The target was a DUF302 domain-containing protein from Betaproteobacteria.

Target sequence: MAHLNTLRSIAAGLAFGLAAFSVHAAGNSGLPEIRTINSLQPFDTVVQQLEKSITENKMGLVAQASASKGAASKGIKIPGNAVLMVFRPDFAVRMLKASVAAGIEAPLRIYVTENADGTTSVSYRTPSVVFSPYRNSELDKLASELDPIFERIVGDAVQGR

Starting binder sequence: SESPDEKRERYRENYEYFKEKGMEDDDKAKFEEQFKLFDETDDDEEKRAILKEIKIYLMAQAIQFPGAFFFNQ

Here is the predicted structure of the unmutated complex.
């Protein structure tokens, strides 16, 4: 009886009435160690909001690569596809002082894909997931500071803030 | 091999490259402080420690501005 009127977590202020699921439920893409958040907004809008959110959260947009823009330049249409590469030099200094080998992981990446229904998926590995294999306490500390920054970057972009 | 003063000059050139790429003011200040400390010391061990710090700063900039190739040795 009570299940029919089940309130939903964080959907109350965003994604407009159809997003009854939590961010963590959308994070279950079927791939371990990858967090996925879905947005009802179209691909180009979500990419623009991510670019804005990265800057507003004081991170650097290092680079952006887009398979769909690459294909379009050759007259080939594929669903929207982009990788945004995100870091900041002061975090890079801390990472490199802890482990030069960990440099292969930077810049960290946020992946954006257009779904068949015109919605958008935003996927990333959290900094903690990325750095935990190094078994390095300074990298774990750095990652714990970066985790909420990336969560906020993606959350704000999906909500349109 | 390369002397500390020769490394300092090469690292300064690399730093100038990243400044032109859009380095943030806080990062510029960190580099300039280290170059000043290098120029103020006569001790070779201190010089080498300062150069090690500058190299880490340059590596961090190379991550932020990919496409630069100048960190050998």
């Amino acid at each position: 009886m009570a299940h029919l009127n089940t309130l939903r977590s964080i959907a109350a202020g965003l994604a407009f009435g159809l997003a009854a699921f939590s961010v963590h439920a959308a994070g279950n893409s079927g791939l371990p160690e990858i967090r996925t958040i879905n947005s009802l907004q179209p691909f180009d809008t979500v990419v623009q909001q991510l670019e804005k959110s990265i800057t507003e959260n004081k991170m650097g947009l290092v680079a952006q690569a887009s398979a769909s823009k690459g294909a379009a330049s050759k007259g080939i249409k594929i669903p929207g596809n982009a990788v945004l590469m995100v870091f900041r030099p002061d975090f890079a200094v801390r990472m490199l002082k802890a482990s030069v080998a960990a440099g292969i992981e930077a810049p960290l990446r946020i992946y954006v894909t257009e779904n068949a229904d015109g919605t958008t998926s935003v996927s990333y590995r959290t900094p903690s997931v990325v750095f935990s294999p190094y078994r390095n306490s300074e990298l774990d500390k750095l990652a714990s500071e970066l985790d909420p920054i990336f969560e906020r970057i993606v959350g704000d972009a999906v909500q349109g803030r | 091999s390369e002397s500390p003063d020769e490394k300092r000059e090469r690292y300064r050139e690399n730093y100038e490259y990243f400044k032109e790429k859009g380095m943030e003011d806080d990062d510029k200040a960190k580099f300039e402080e280290q170059f000043k400390l290098f120029d103020e010391t006569d001790d070779d061990e201190e010089k080498r420690a300062i150069l090690k710090e500058i190299k880490i700063y340059l590596m961090a900039q190379a991550i932020q501005f990919p496409g630069a190739f100048f960190f050998n040795q």

All structures and binding outcomes described here were predicted by computer, and none was measured.

The first mutant combined E53D and Q64Y, and its predicted binding was much weaker than that of the starting design, which remained the template. In the binder's third helix, Glu53 had formed a salt bridge with target Lys97, while Gln64 had packed against target Val62 and Pro89 and hydrogen-bonded to the backbone of Phe87 and Arg88. The mutant could not be placed reliably. Aspartate may have been too short for the bridge, or tyrosine too bulky for its site.

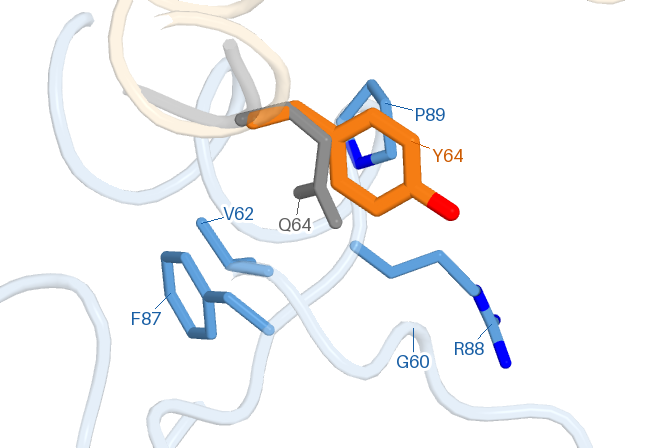
Q64Y beside target Val62, Phe87, Arg88 and Pro89, with the old side chain gray, the new one orange and the target's residues blue. In every panel, a dashed line is a polar contact in that particular model; only those that persist from model to model count as bonds in the text.

E53Q with I56N was predicted to diminish binding greatly. Binder Ile56, a helical turn from Glu53, had rested against target Val93 and Lys97. No trustworthy complex emerged, plausibly because glutamine removed the charge facing Lys97 while asparagine put a polar amide where hydrocarbon had packed.

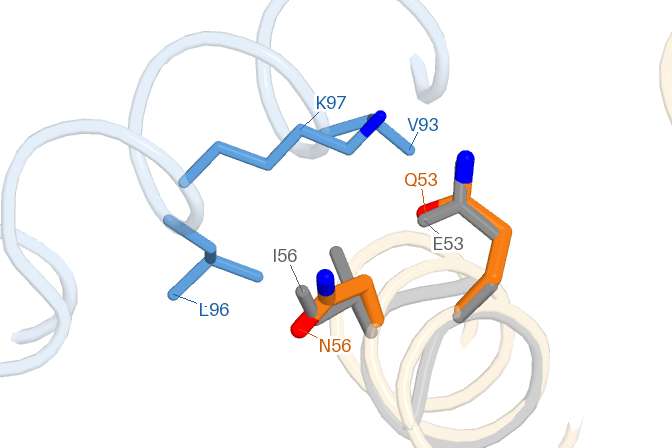
I56N and E53Q with target Val93, Leu96 and Lys97.

With I56V, A60S, Q61K and Q64Y together, predicted affinity fell steeply. All four lay in the third helix, where Ala60 had fitted against target Pro89, Ala92 and Val93, and Gln61 had touched Pro89. The mutations trimmed Ile56, added a hydroxyl and a charge near nonpolar target residues, and again replaced the hydrogen-bonding Gln64. The binding mode became uncertain, and no single cause could be identified.

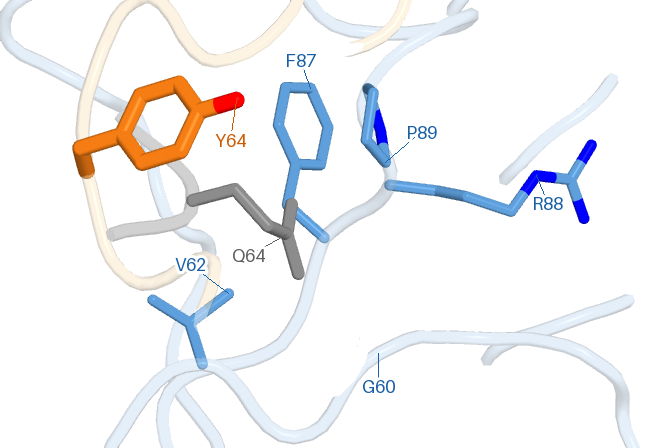
Q64Y among target Gly60, Val62, Phe87, Arg88 and Pro89.

The single mutation E24P gave weaker predicted binding. Binder Glu24 sat in the loop before the second helix and had no persistent contact with the target, yet the mutant lacked a dependable bound structure. The contacts did not explain this, although proline restricts the backbone and could have altered the loop.

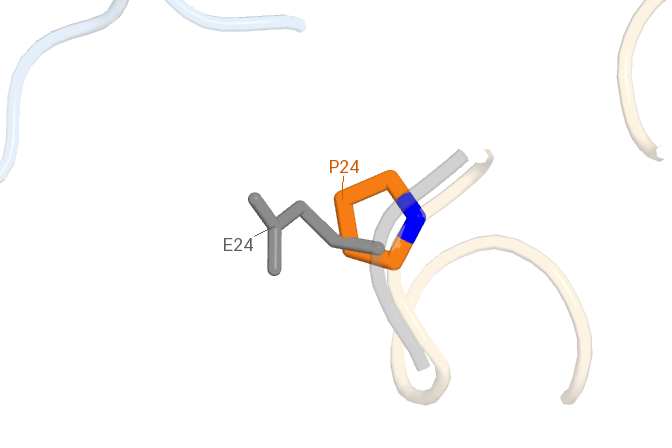
E24P, with no target residue near enough to be drawn.

Pairing I56Y with A60F lowered predicted affinity sharply. The original isoleucine and alanine had both packed on target Val93, with Ala60 also meeting Pro89 and Ala92. Two aromatic rings probably needed more room than this close approach of helices allowed, and no convincing arrangement was found.

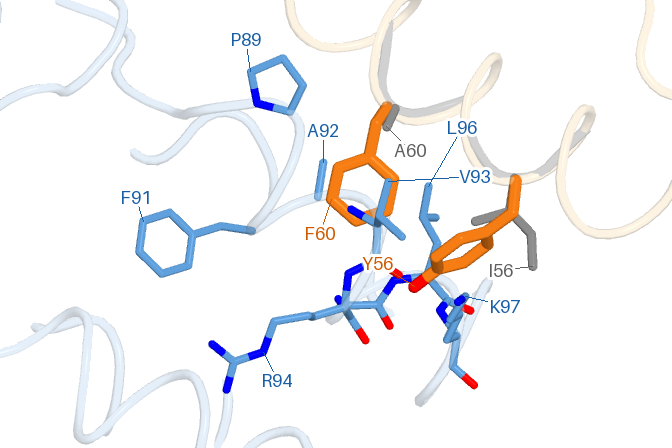
I56Y and A60F against the target segment that includes Pro89, Ala92, Val93, Leu96 and Lys97.

E53I on its own was predicted to diminish binding severely. Isoleucine could not form the salt bridge to target Lys97, and the binder no longer had a well-defined position. Because nothing else had changed, this was direct evidence for the importance of Glu53. Together with the aspartate and glutamine mutants, it suggested that both charge and reach mattered.

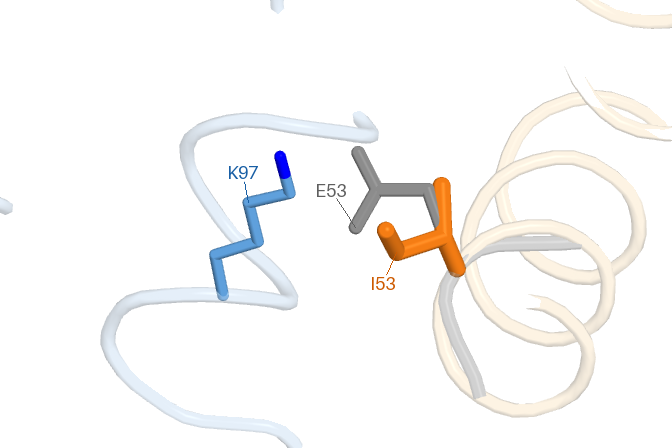
E53I next to target Lys97.

Predicted binding was far weaker after Y57F and A60M. Binder Tyr57 had lain against target Val93, which Ala60 also touched, and the mutant's contacts could not be established. Phenylalanine removed only a hydroxyl, whereas methionine added considerable length, so crowding at position 60 was the likelier explanation, though neither mutation was tested alone.

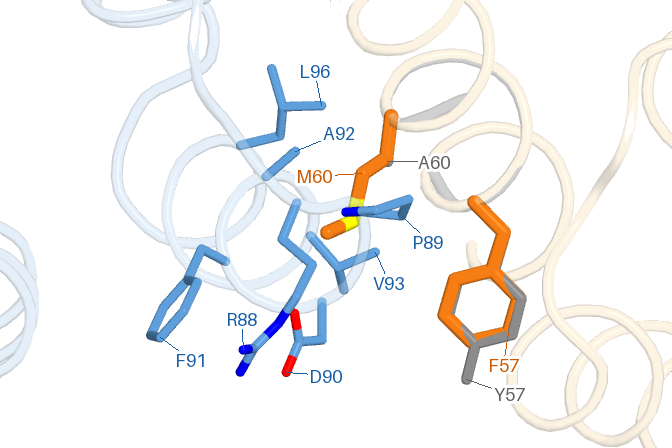
A60M and Y57F with target residues including Pro89, Ala92, Val93 and Leu96.

A mutant carrying D27I, Q64M, F69I and F70P was predicted to boost binding, and it became the template. In the binder's second helix, Ile27 kept the contact that aspartate had made with target Pro89, now through a nonpolar side chain better matched to the proline ring. Met64 gave up the backbone hydrogen bonds of glutamine but packed against target Phe87 and Arg88 as well as Val62 and Pro89. A flexible, unbranched hydrophobic chain thus appeared to suit this site. Binder positions 69 and 70, in the tail, made no lasting contact before or after, and Ala60 lost its contact with Pro89. The gain could not be assigned to any one mutation.

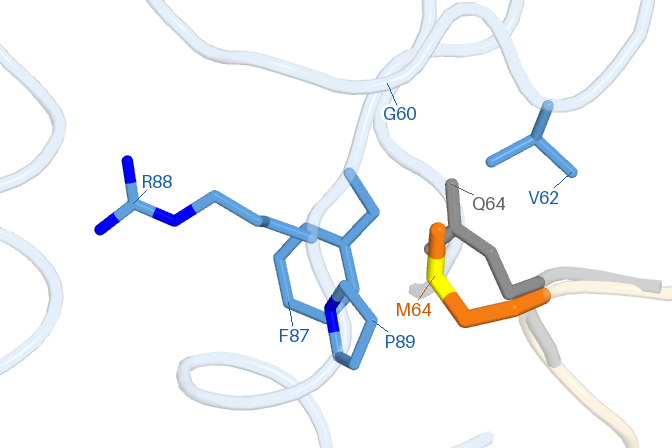
Q64M among target Gly60, Val62, Phe87, Arg88 and Pro89.

When I27K and M64K were introduced, predicted affinity fell far below that of the new template. Both original side chains had packed on target Pro89, and Met64 had also covered Val62, Phe87 and Arg88. The mutant had no reliable placement. Lysine resembles methionine in shape, but its charge is costly to bury and may have been repelled by Arg88.

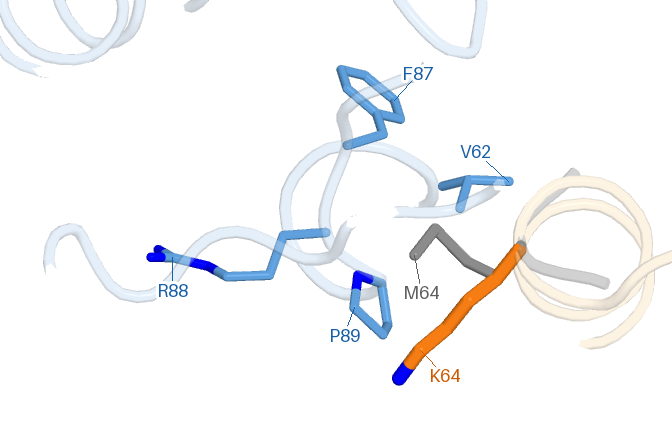
M64K with target Val62, Phe87, Arg88 and Pro89.

F71P made predicted binding stronger and was carried forward. Neither phenylalanine nor proline at this position in the binder's tail touched the target consistently, so the contacts offered no explanation. A second proline beside Pro70 may have stiffened the tail, or removing an aromatic side chain may have discouraged competing arrangements.

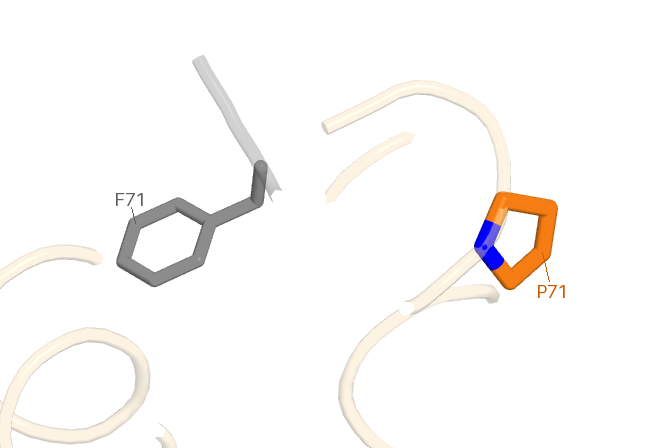
F71P, with no target residue within drawing range.

The combination of E24G, E53R, Q61E and P66E was predicted to diminish binding markedly. In the current template, binder Glu24 lay against target Pro89, Gln61 no longer made a regular contact, and Pro66, just beyond the third helix, packed on target Val62. The mutant yielded no credible complex. Arginine at position 53 would have set a positive charge against target Lys97, in keeping with the earlier losses there. Removing the side chain at 24 and placing a charge beside Val62 may also have contributed.

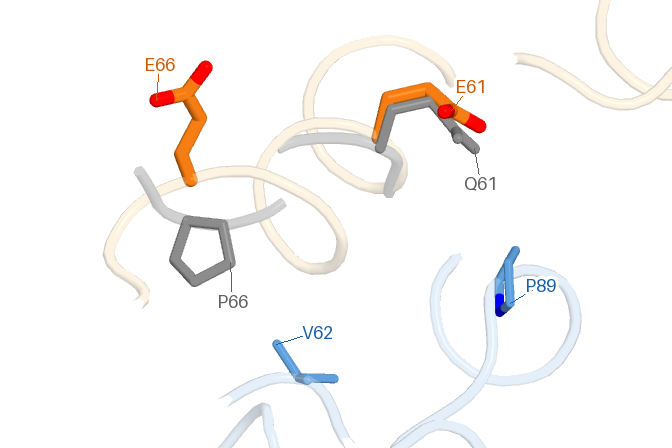
P66E and Q61E with target Val62 and Pro89.

Predicted affinity rose with E24P and K30L, and both entered the template. Binder Pro24 packed on target Pro89, as Glu24 had done. Position 30, in the second helix, stayed clear of the target, while nearby Ile27 gained a contact with target Asp90. E24P alone had weakened predicted binding in the starting design, where that position did not engage the target. Proline may have become useful once the loop lay against Pro89, or Leu30 may have helped indirectly by settling the helix.

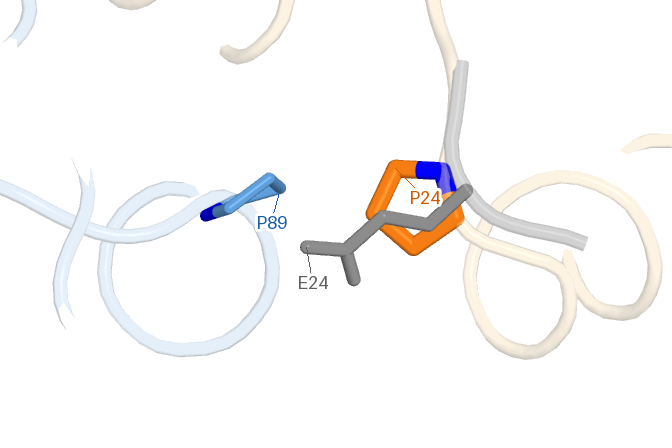
E24P beside target Pro89.

P24K with D26A left predicted binding weaker. Lysine only grazed target Pro89, where the binder's proline had packed against it, and binder Ile27 lost its contact with target Asp90. Binder Asp26, in the second helix, had sat close to the like charge of Asp90, and alanine removed that pairing without forming a stable contact of its own. Any relief of repulsion was apparently outweighed by looser packing.

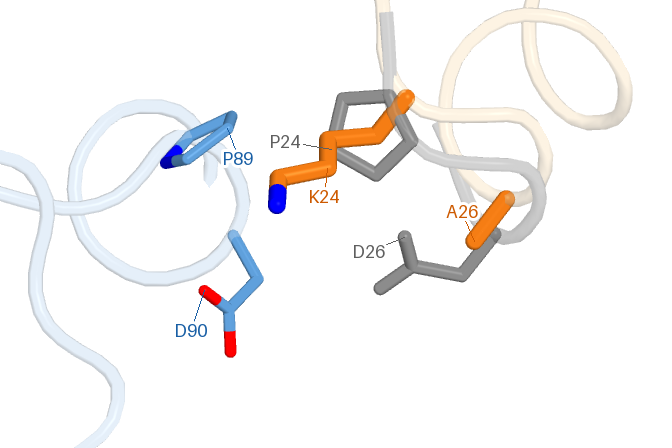
P24K and D26A with target Pro89 and Asp90.

A large fall in predicted affinity followed M59S, I63L, M64F and P66M. Binder Met59 had packed on target Leu96 and Val100, Ile63 on Leu96 and Ala106, and Met64 and Pro66 on Val62. How the mutant would sit was unclear. Serine removed most of a hydrophobic side chain, and the other mutations stayed nonpolar but changed shape. Phenylalanine at 64 recalled the tyrosine mutants, hinting that a rigid ring fitted poorly there.

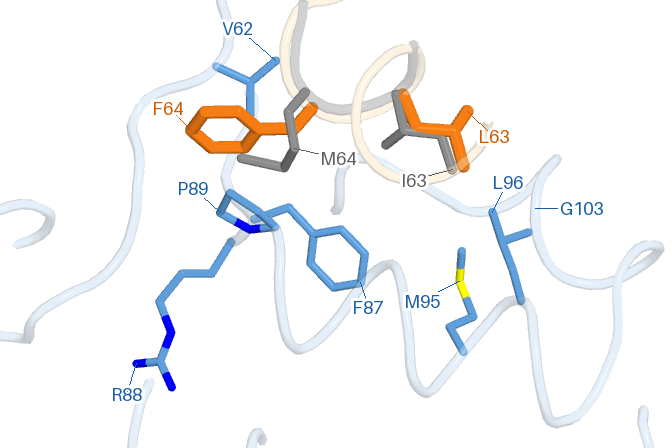
M64F and I63L with target residues including Val62, Phe87, Pro89, Met95 and Leu96.

The mutant bearing I27D, M59R, P70F and P71F had much weaker predicted binding, and its interface could not be defined. Aspartate replaced the isoleucine that had packed on target Pro89 and Asp90, bringing like charges together, while arginine put a charge where Met59 had met target Leu96 and Val100. The tail prolines, which had no direct contacts to lose, reverted to phenylalanine. The loss could have come from these reversals of earlier mutations, from Arg59, or from both.

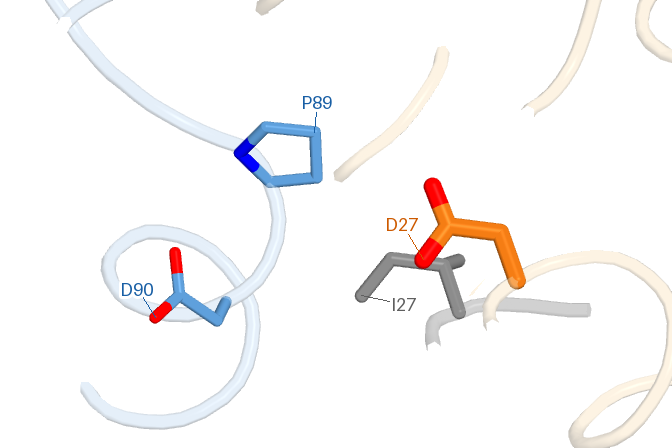
I27D near target Pro89 and Asp90.

M59V, A60L, I63L and M64V together were predicted to diminish binding substantially. The original residues had formed a nonpolar face on the third helix, with Met59 and Ile63 on target Leu96, Ala60 on Ala92 and Val93, and Met64 between Val62 and Pro89. Although every replacement was hydrophobic, no dependable complex resulted. The valines were shorter than the methionines and leucine was much larger than alanine, which suggested that shape mattered as much as hydrophobicity.

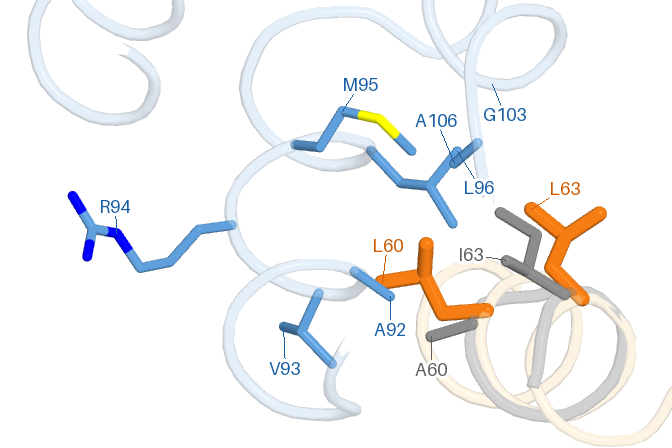
I63L and A60L with target residues including Ala92, Val93, Leu96 and Ala106.

The best design overall was the template reached with E24P and K30L, which also carried D27I, Q64M, F69I, F70P and F71P. Its interface was modelled with confidence, and its predicted binding was far stronger than that of the starting design.

Final binder sequence: SESPDEKRERYRENYEYFKEKGMPDDIKALFEEQFKLFDETDDDEEKRAILKEIKIYLMAQAIMFPGAIPPNQ

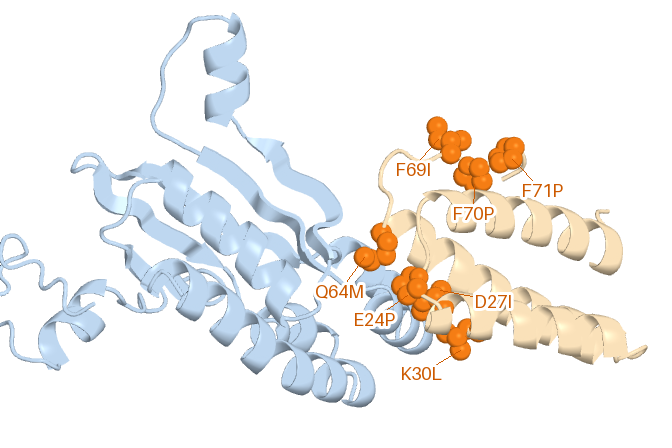
The whole final complex, with the target pale blue, the binder pale orange and the side chains that differ from the start as orange spheres.

For this target, the predictions favored a binder helix presenting a closely fitted nonpolar face, with a salt bridge at one end. Glutamate at binder position 53, paired with target Lys97, had the most direct support. Ile56, Met59 and Ile63 gathered around target Leu96, Tyr57 covered Val93, and the small Ala60 fitted against Ala92 and Val93. Flexible Met64 spanned target Val62, Phe87, Arg88 and Pro89, with binder Pro66 also on Val62. Nonpolar Pro24 and Ile27 completed the packing around target Pro89, and proline was favored at tail position 71 despite making no steady contact.

The predictions argued against shortening, neutralizing or reversing the charge of Glu53, enlarging Ala60, placing an aromatic ring at 64, and introducing charged or small polar residues at 27, 56, 59 or 64. Most of these mutations were tested only in combination, so they describe the preferences of the surface more securely than those of any single position.